# Editing a nanobody against a DUF6878 domain-containing protein

A phenylalanine set in a loop stood out among the many acidic residues of the site studied here, on a DUF6878 domain-containing protein from Sphingomonadaceae. Nothing was measured in a laboratory: structures and outcomes alike were computed.

Target sequence: MSDTATAAPPAAGSAFDACKQAFFPILAAHGIARVTIGYNGEGDEGQVNDVAAFDDAGDQVDLPAVDCERHQLGFDGTIASDVTDLASALDSFATEALCALYMGWEDNAGSCGELEILTAPRTVTLTHNWRIETFDTTVSEL

Starting nanobody: DVQLQESGGGLVQAGGSLRLSCAASGSINGIYAMGWWRQAPGKEREFVARIIFFGRTDLADSVKGRFTISIDSAENTLALQMNRLKPEDTAVYYCFAFRRRKYWGQGTQVTVSS

Predicted starting complex, target first:
Amino acid sequence: MSDTATAAPPAAGSAFDACKQAFFPILAAHGIARVTIGYNGEGDEGQVNDVAAFDDAGDQVDLPAVDCERHQLGFDGTIASDVTDLASALDSFATEALCALYMGWEDNAGSCGELEILTAPRTVTLTHNWRIETFDTTVSEL
Amino acid sequence: DVQLQESGGGLVQAGGSLRLSCAASGSINGIYAMGWWRQAPGKEREFVARIIFFGRTDLADSVKGRFTISIDSAENTLALQMNRLKPEDTAVYYCFAFRRRKYWGQGTQVTVSS
């Protein structure tokens, strides 16, 4: 566990790294090749969707009902740790990542996107799409 | 579900100060942000300030330097200190909390007189 405190990113990075160290071995042990968590929001409303899991063949599977360490950063910058079910741990991880990078994602025109976890390469990526409003203007002379 | 209760609104002279509070209860584990939006009559709701887990704060440009947001983690109570208030700050102020979705309080009126 790193104790290198600076602006918010180091403490947040330590919590995210701890979460990844906890769930990647579990995903590998249970044959989960890919996990996705989508979100969609606009009009100052939005929701993070349920966790979806996929095996090596690309088929959607249920997450195993197993425990996973969860590490969450508090408002005071401290890390709170507990043990919860794997799905809840993944949900918390994804929601924290979304909020850390793109808080306000549901405001106004909003955004949508997806967090993807790939077990073999141990990668986590967030694809984020801000919506923009444009006008298709037509002028007619009478 | 998260329950939010605002307090501290009222009438104040221009140049004065108010402190808004918002207490969170219910399913408070996993709240990742808390903050304030406001809506003046005839206007769209606008962002005022938020605090994100790990303590980062964001403030609207119109209130930077005048408003300060903070949270008491032990009591799950959000505070907005509003200084050097202007008539254009007059609005209903809504507390929000984000836990997988946004939850809203009922609002508290702030009126700033000339």

Residues were numbered sequentially along each chain, not by an antibody scheme. The starting design, which could not be placed reliably on the target, was the first incumbent, or running best.

## Met34Leu + Phe54Met + Arg56Phe

These substitutions were predicted to be roughly neutral for affinity. In CDR1, Leu34 lay against target Phe75. In CDR2, Met54 met target Ala11, Ala12, Leu73 and Gly77 and paired backbones with target Gly74, while Phe56 found no lasting partner. These contacts brought no clear gain, and the incumbent stayed.

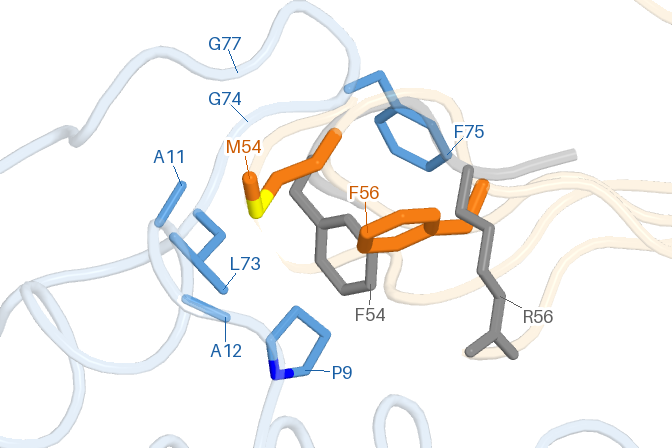
Phe54Met + Arg56Phe near target Ala11, Ala12 and Leu73, with old side chains gray, new ones orange and target residues blue. In every panel, a dashed line is a polar contact in that particular model; some don't hold up in repeat predictions, and the text doesn't count them.

## Phe54Asp + Phe98Ile

Predicted affinity following this step turned out higher. Asp54 only grazed target Leu73 and Ala100, while Ile98 in CDR3 rested against target Glu106. These sparse contacts did not reveal which edit helped, and both were carried forward.

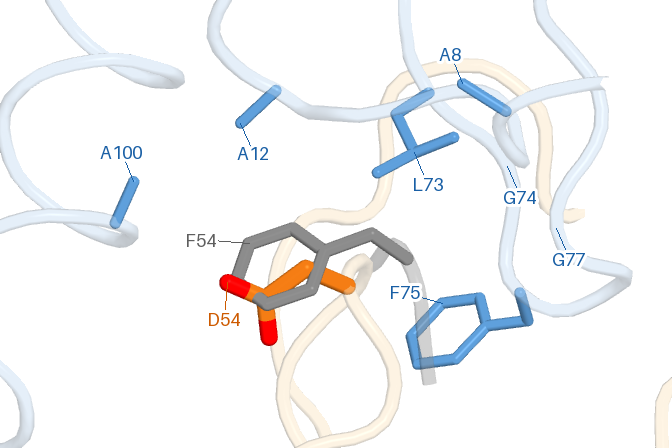
Phe54Asp near target Leu73, Phe75 and Ala100.

## Ala33Gly + Arg100Leu

Carrying these edits, the binder was expected to attach less firmly. Arg100 had formed salt bridges with target Asp50 and Asp91 and hydrogen bonds to the target backbone at Val48 and Asn49; Ala33 had only brushed target Phe75. Leucine could not replace the charge, and glycine may have loosened CDR1. The variant had no reliable placement and was dropped.

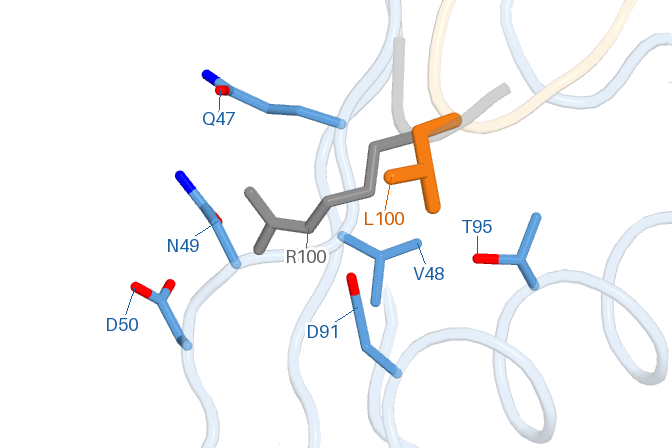
Arg100Leu near target Val48, Asp50 and Asp91.

## Phe96Asn + Ile98Val + Lys102Tyr

The computed consequence was weakened binding. All three original residues had touched target Glu106, Phe96 only faintly, and Lys102 had also formed a salt bridge with target Asp107 and paired backbones with target Gly46. Smaller side chains and a lost charge may have undermined this patch, but the variant's position was uncertain. The incumbent stood.

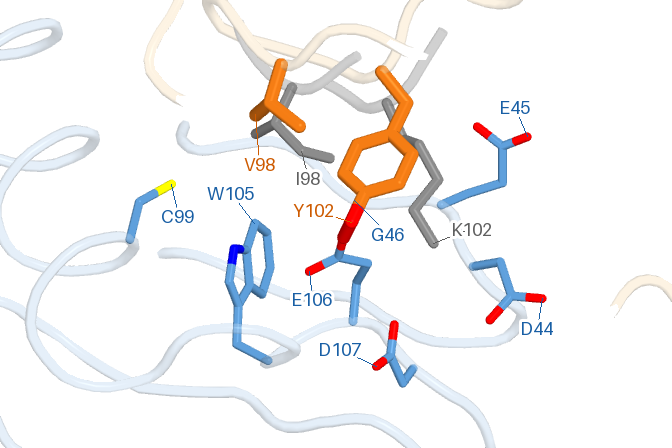
Lys102Tyr + Ile98Val near target Gly46, Glu106 and Asp107.

## Ile51Leu + Arg56Ala + Ile98Tyr

With these edits, predicted affinity fell sharply. Ile51 had leaned on target Phe75, Arg56 had hydrogen-bonded to the backbone of target Ala100, and Ile98 had met target Glu106. Separate parts of the interface changed together and no dependable complex remained, so the cause was unresolved. None of the edits was kept.

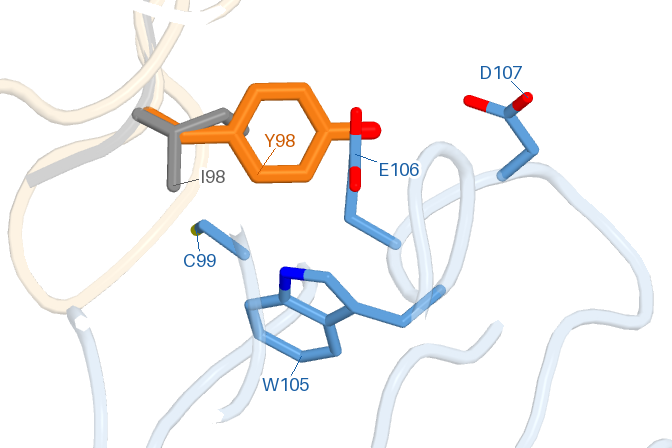
Ile98Tyr, overlaid on the earlier design's pose, near target Cys99, Trp105 and Glu106.

## Tyr32Asn

Tyr32Asn rendered the binder more potent in predicted binding. This CDR1 tyrosine had spread across target Gln72 and the helical Ser92, Thr95, Glu96 and Cys99, bonding to the Ser92 backbone. Asparagine retained packing against target Glu96 and Cys99, while salt bridges from binder Arg101 to target Glu45 and binder Lys102 to target Asp107 disappeared. The losses did not explain the gain, though a smaller polar residue may have fitted the helix more easily. Asn32 joined the incumbent.

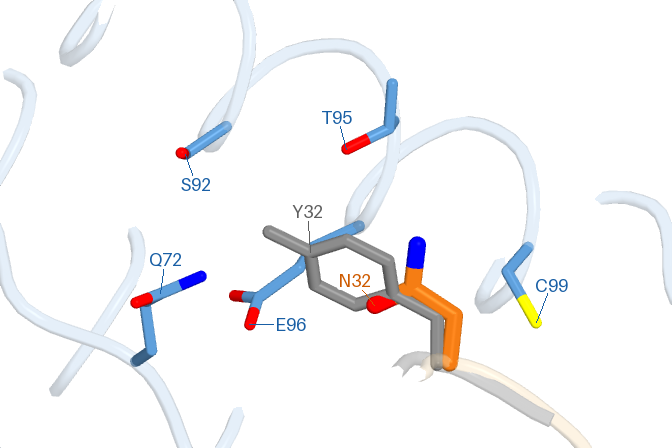
Tyr32Asn near target Ser92, Glu96 and Cys99.

## Ile31Leu + Arg100His

These substitutions enhanced predicted affinity and were retained. Leu31, like isoleucine, scarcely reached target Phe75. His100 kept the backbone pairing with target Val48 but gave up the salt bridges to target Asp50 and Asp91, which were evidently dispensable. Along the target loop, binder Ile28 gained contact with Phe75 as binder Phe53 and Ser73 lost it, and binder Asn29 met target Gly74 and bonded to the Phe75 backbone. Better seating of CDR1 may have contributed.

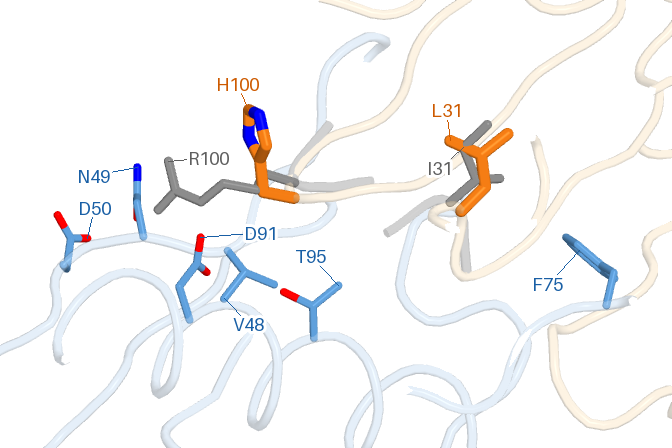
Arg100His + Ile31Leu near target Val48, Asp91 and Phe75.

## Phe53Tyr + Ile98Phe + Lys102His

Modelled affinity after this step came out higher. Tyr53 preserved most of phenylalanine's packing and added a hydrogen bond to the backbone of target Glu96. The restored Phe98 lay against target Thr95, Cys99 and Trp105, a plausible seat for an aromatic ring, whereas isoleucine had met target Glu106. His102 stayed against target Glu45 and Glu106, bonding to the Glu106 side chain where lysine had bonded to its backbone.

In the binder framework, Trp37 reached target Asp44 and Trp104 hydrogen-bonded to target Glu45, although some contacts lapsed, including binder His100's pairing with target Val48. All three edits advanced, their contributions unseparated.

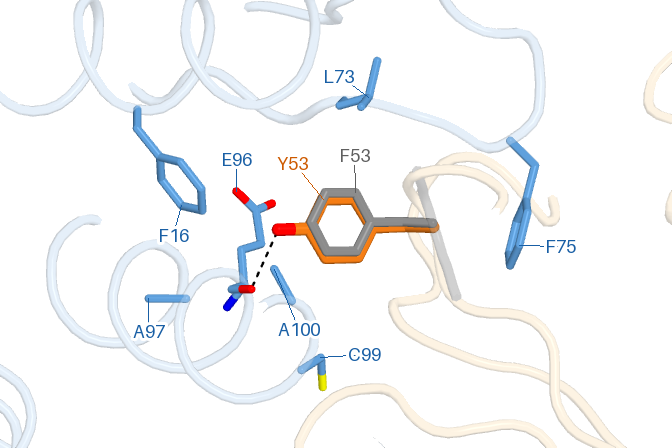
Phe53Tyr near target Leu73, Glu96 and Ala100.

## Leu31Arg + Ala33Gly + Thr57Ile

Bearing these edits, the binder was predicted to hold far less firmly. Leu31 and Ala33 had merely skimmed target Phe75, and Thr57 target Met103, so direct contacts did not explain the loss of a reliable placement. Altered loop shape was one possibility. The incumbent remained.

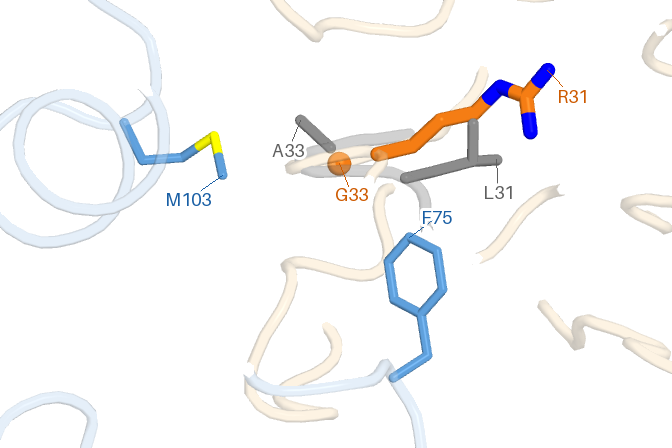
Leu31Arg + Ala33Gly near target Phe75 and Met103.

## Ile52Thr + His102Lys

The predicted result was weaker binding. Thr52 still met target Met103, though with less nonpolar surface than isoleucine. Lys102 traded histidine's contacts with target Glu45 and Gly46 for target Asp44 and a salt bridge to Asp107, and binder Trp104 lost its bond to target Glu45. The added charge apparently did not compensate, and both edits were discarded.

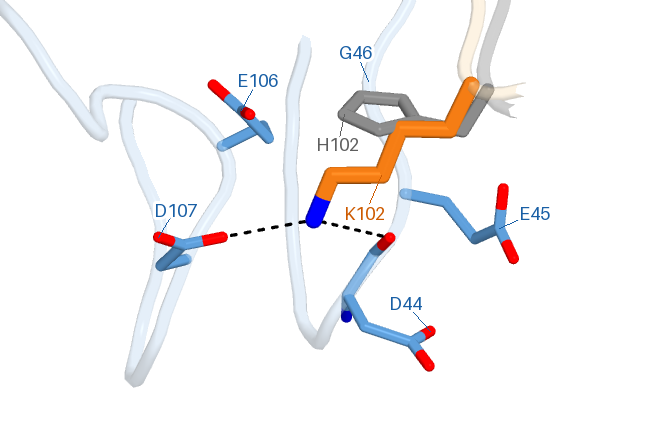
His102Lys near target Asp44, Glu45 and Asp107.

## Gly55Arg + Thr57Val

With this CDR2 pair, computed affinity stayed about where it was. Arg55 bonded to the backbone of target Phe75, where glycine had made no consistent contact, and Val57 remained as marginal to target Met103 as threonine. The new bond brought no evident advantage, and the incumbent was unchanged.

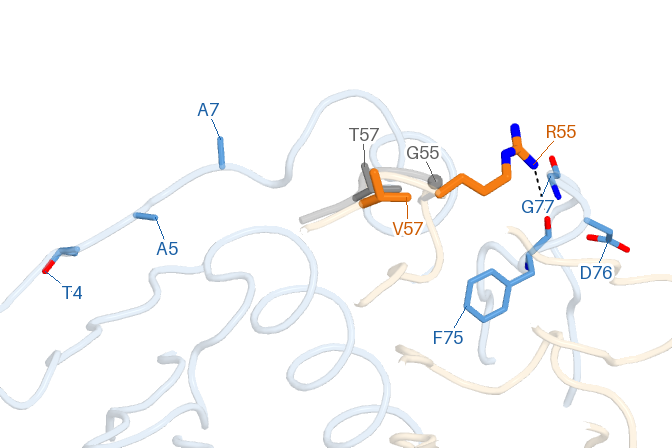
Gly55Arg + Thr57Val near target Phe75, Asp76 and Gly77.

## Asn29Tyr + Thr57Ala + Asp58Tyr

These edits left the binder far less potent in predicted binding. Asn29 had hydrogen-bonded to the target backbone at Phe75 and Asp76 and to the Asp76 side chain, an arrangement a bulky tyrosine probably could not reproduce. Asp58 had rested on target Met103, which Thr57 hardly reached. The variant could not be positioned with confidence and was set aside.

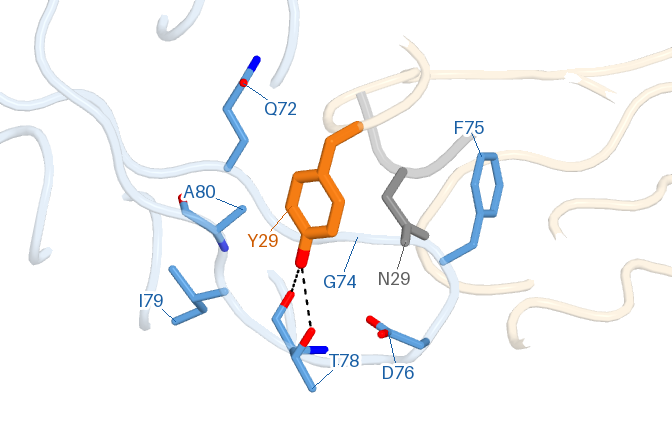
Asn29Tyr near target Gly74, Phe75 and Asp76.

## Asp54Tyr + Arg56Gly + His102Gln

These substitutions greatly reduced predicted affinity. Asp54 had been peripheral, but Arg56 had engaged target Ala100 and Met103, and His102 target Glu45, Gly46 and Glu106. Disturbing CDR2 and CDR3 together may explain why no convincing complex emerged. The incumbent held.

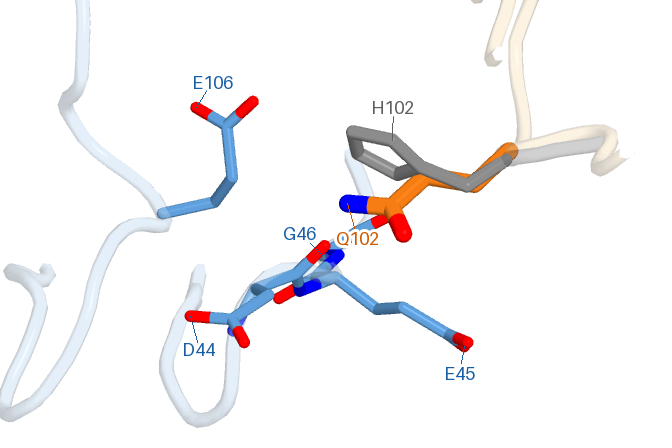
His102Gln, overlaid on the earlier design's pose, near target Glu45, Gly46 and Glu106.

## Ile52Leu + His102Arg

Computed affinity following this step was much lower. Leu52 preserved contact with target Met103. Arg102 formed a salt bridge with target Glu106 but lacked histidine's contacts with target Glu45 and Gly46. Binder Trp104 again lost its bond to target Glu45, binder Arg45 its salt bridge to target Asp44, and binder Asn29 its packing against target Asp76. The long arginine may have displaced its neighbours, though Leu52 could also have mattered. Neither was kept.

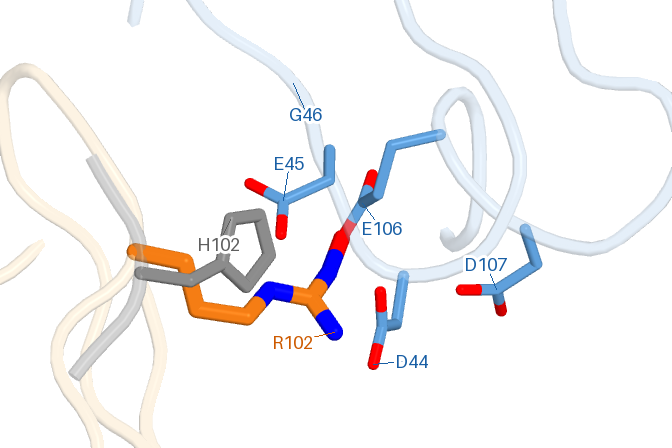
His102Arg near target Asp44, Glu45 and Glu106.

## Ala33Val + Arg56Lys + Arg101Leu

Carrying these edits, the binder was expected to attach more firmly. Val33 settled against target Cys99, whereas alanine had only brushed target Phe75, and binder Ile52 now reached that cysteine too. Lys56 kept the bond to the backbone of target Ala100 but not the contact with Met103. Leu101 lay on target Gln47, where arginine had just grazed Gly46, and binder Asn29 lost contact with target Gly74. Added nonpolar packing plausibly outweighed the losses, and all three edits were adopted.

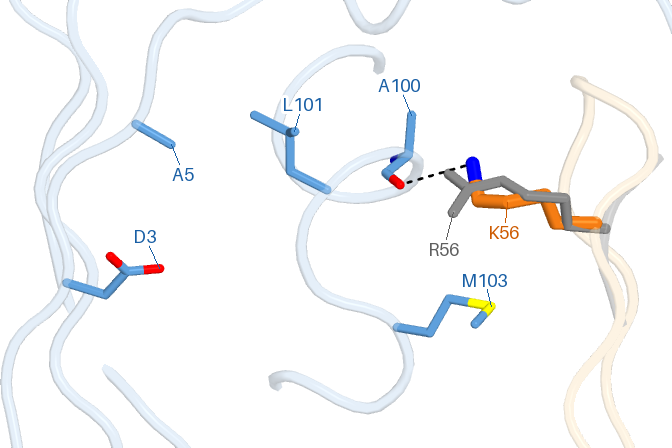
Arg56Lys near target Ala100 and Met103.

## The best design and what the predictions favored

This last incumbent was the best overall, with a confidently modelled interface and far stronger predicted binding than the start. It carried Ile31Leu + Tyr32Asn + Ala33Val + Phe53Tyr + Phe54Asp + Arg56Lys + Arg100His + Arg101Leu + Lys102His.

Final sequence: DVQLQESGGGLVQAGGSLRLSCAASGSINGLNVMGWWRQAPGKEREFVARIIYDGKTDLADSVKGRFTISIDSAENTLALQMNRLKPEDTAVYYCFAFRHLHYWGQGTQVTVSS

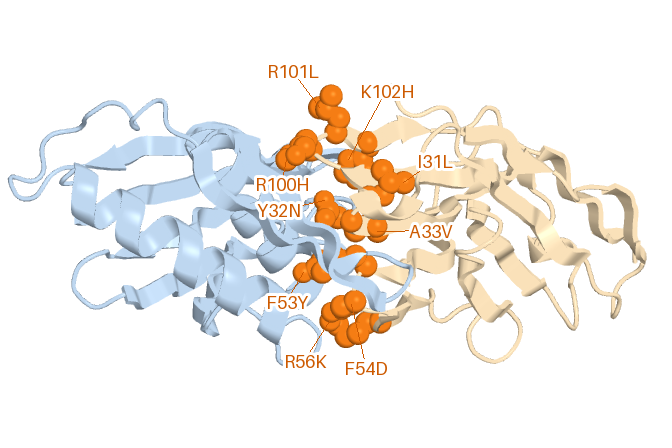
The final complex, with the target pale blue, the binder pale orange and side chains differing from the start as orange spheres.

The predictions favored nonpolar packing edged by hydrogen bonds. Binder Ile28, Met34, Ile51 and Ile71 surrounded target Phe75, while the small polar Asn29 and Ser73 of the binder bonded to that loop. Around target Cys99 and Met103, the favored binder offered a compact Asn32, aliphatic Val33 and Ile52, aromatic Tyr53 and Phe98, and a hydrogen-bond donor at position 56. Beside target Glu45 and Glu106, designs with His102, supported by binder Trp104, fared best.

The predictions did not favor adding positive charge simply because the site was acidic: binder Arg50 paired with target Glu106 and Asp107, but the best design had shed arginine and lysine from positions 100 to 102. They also disfavored variants with glycine at binder position 33 or 56, or tyrosine at 29. Because only Tyr32Asn was tested alone, the other preferences remained inferences from combined edits and modelled contacts.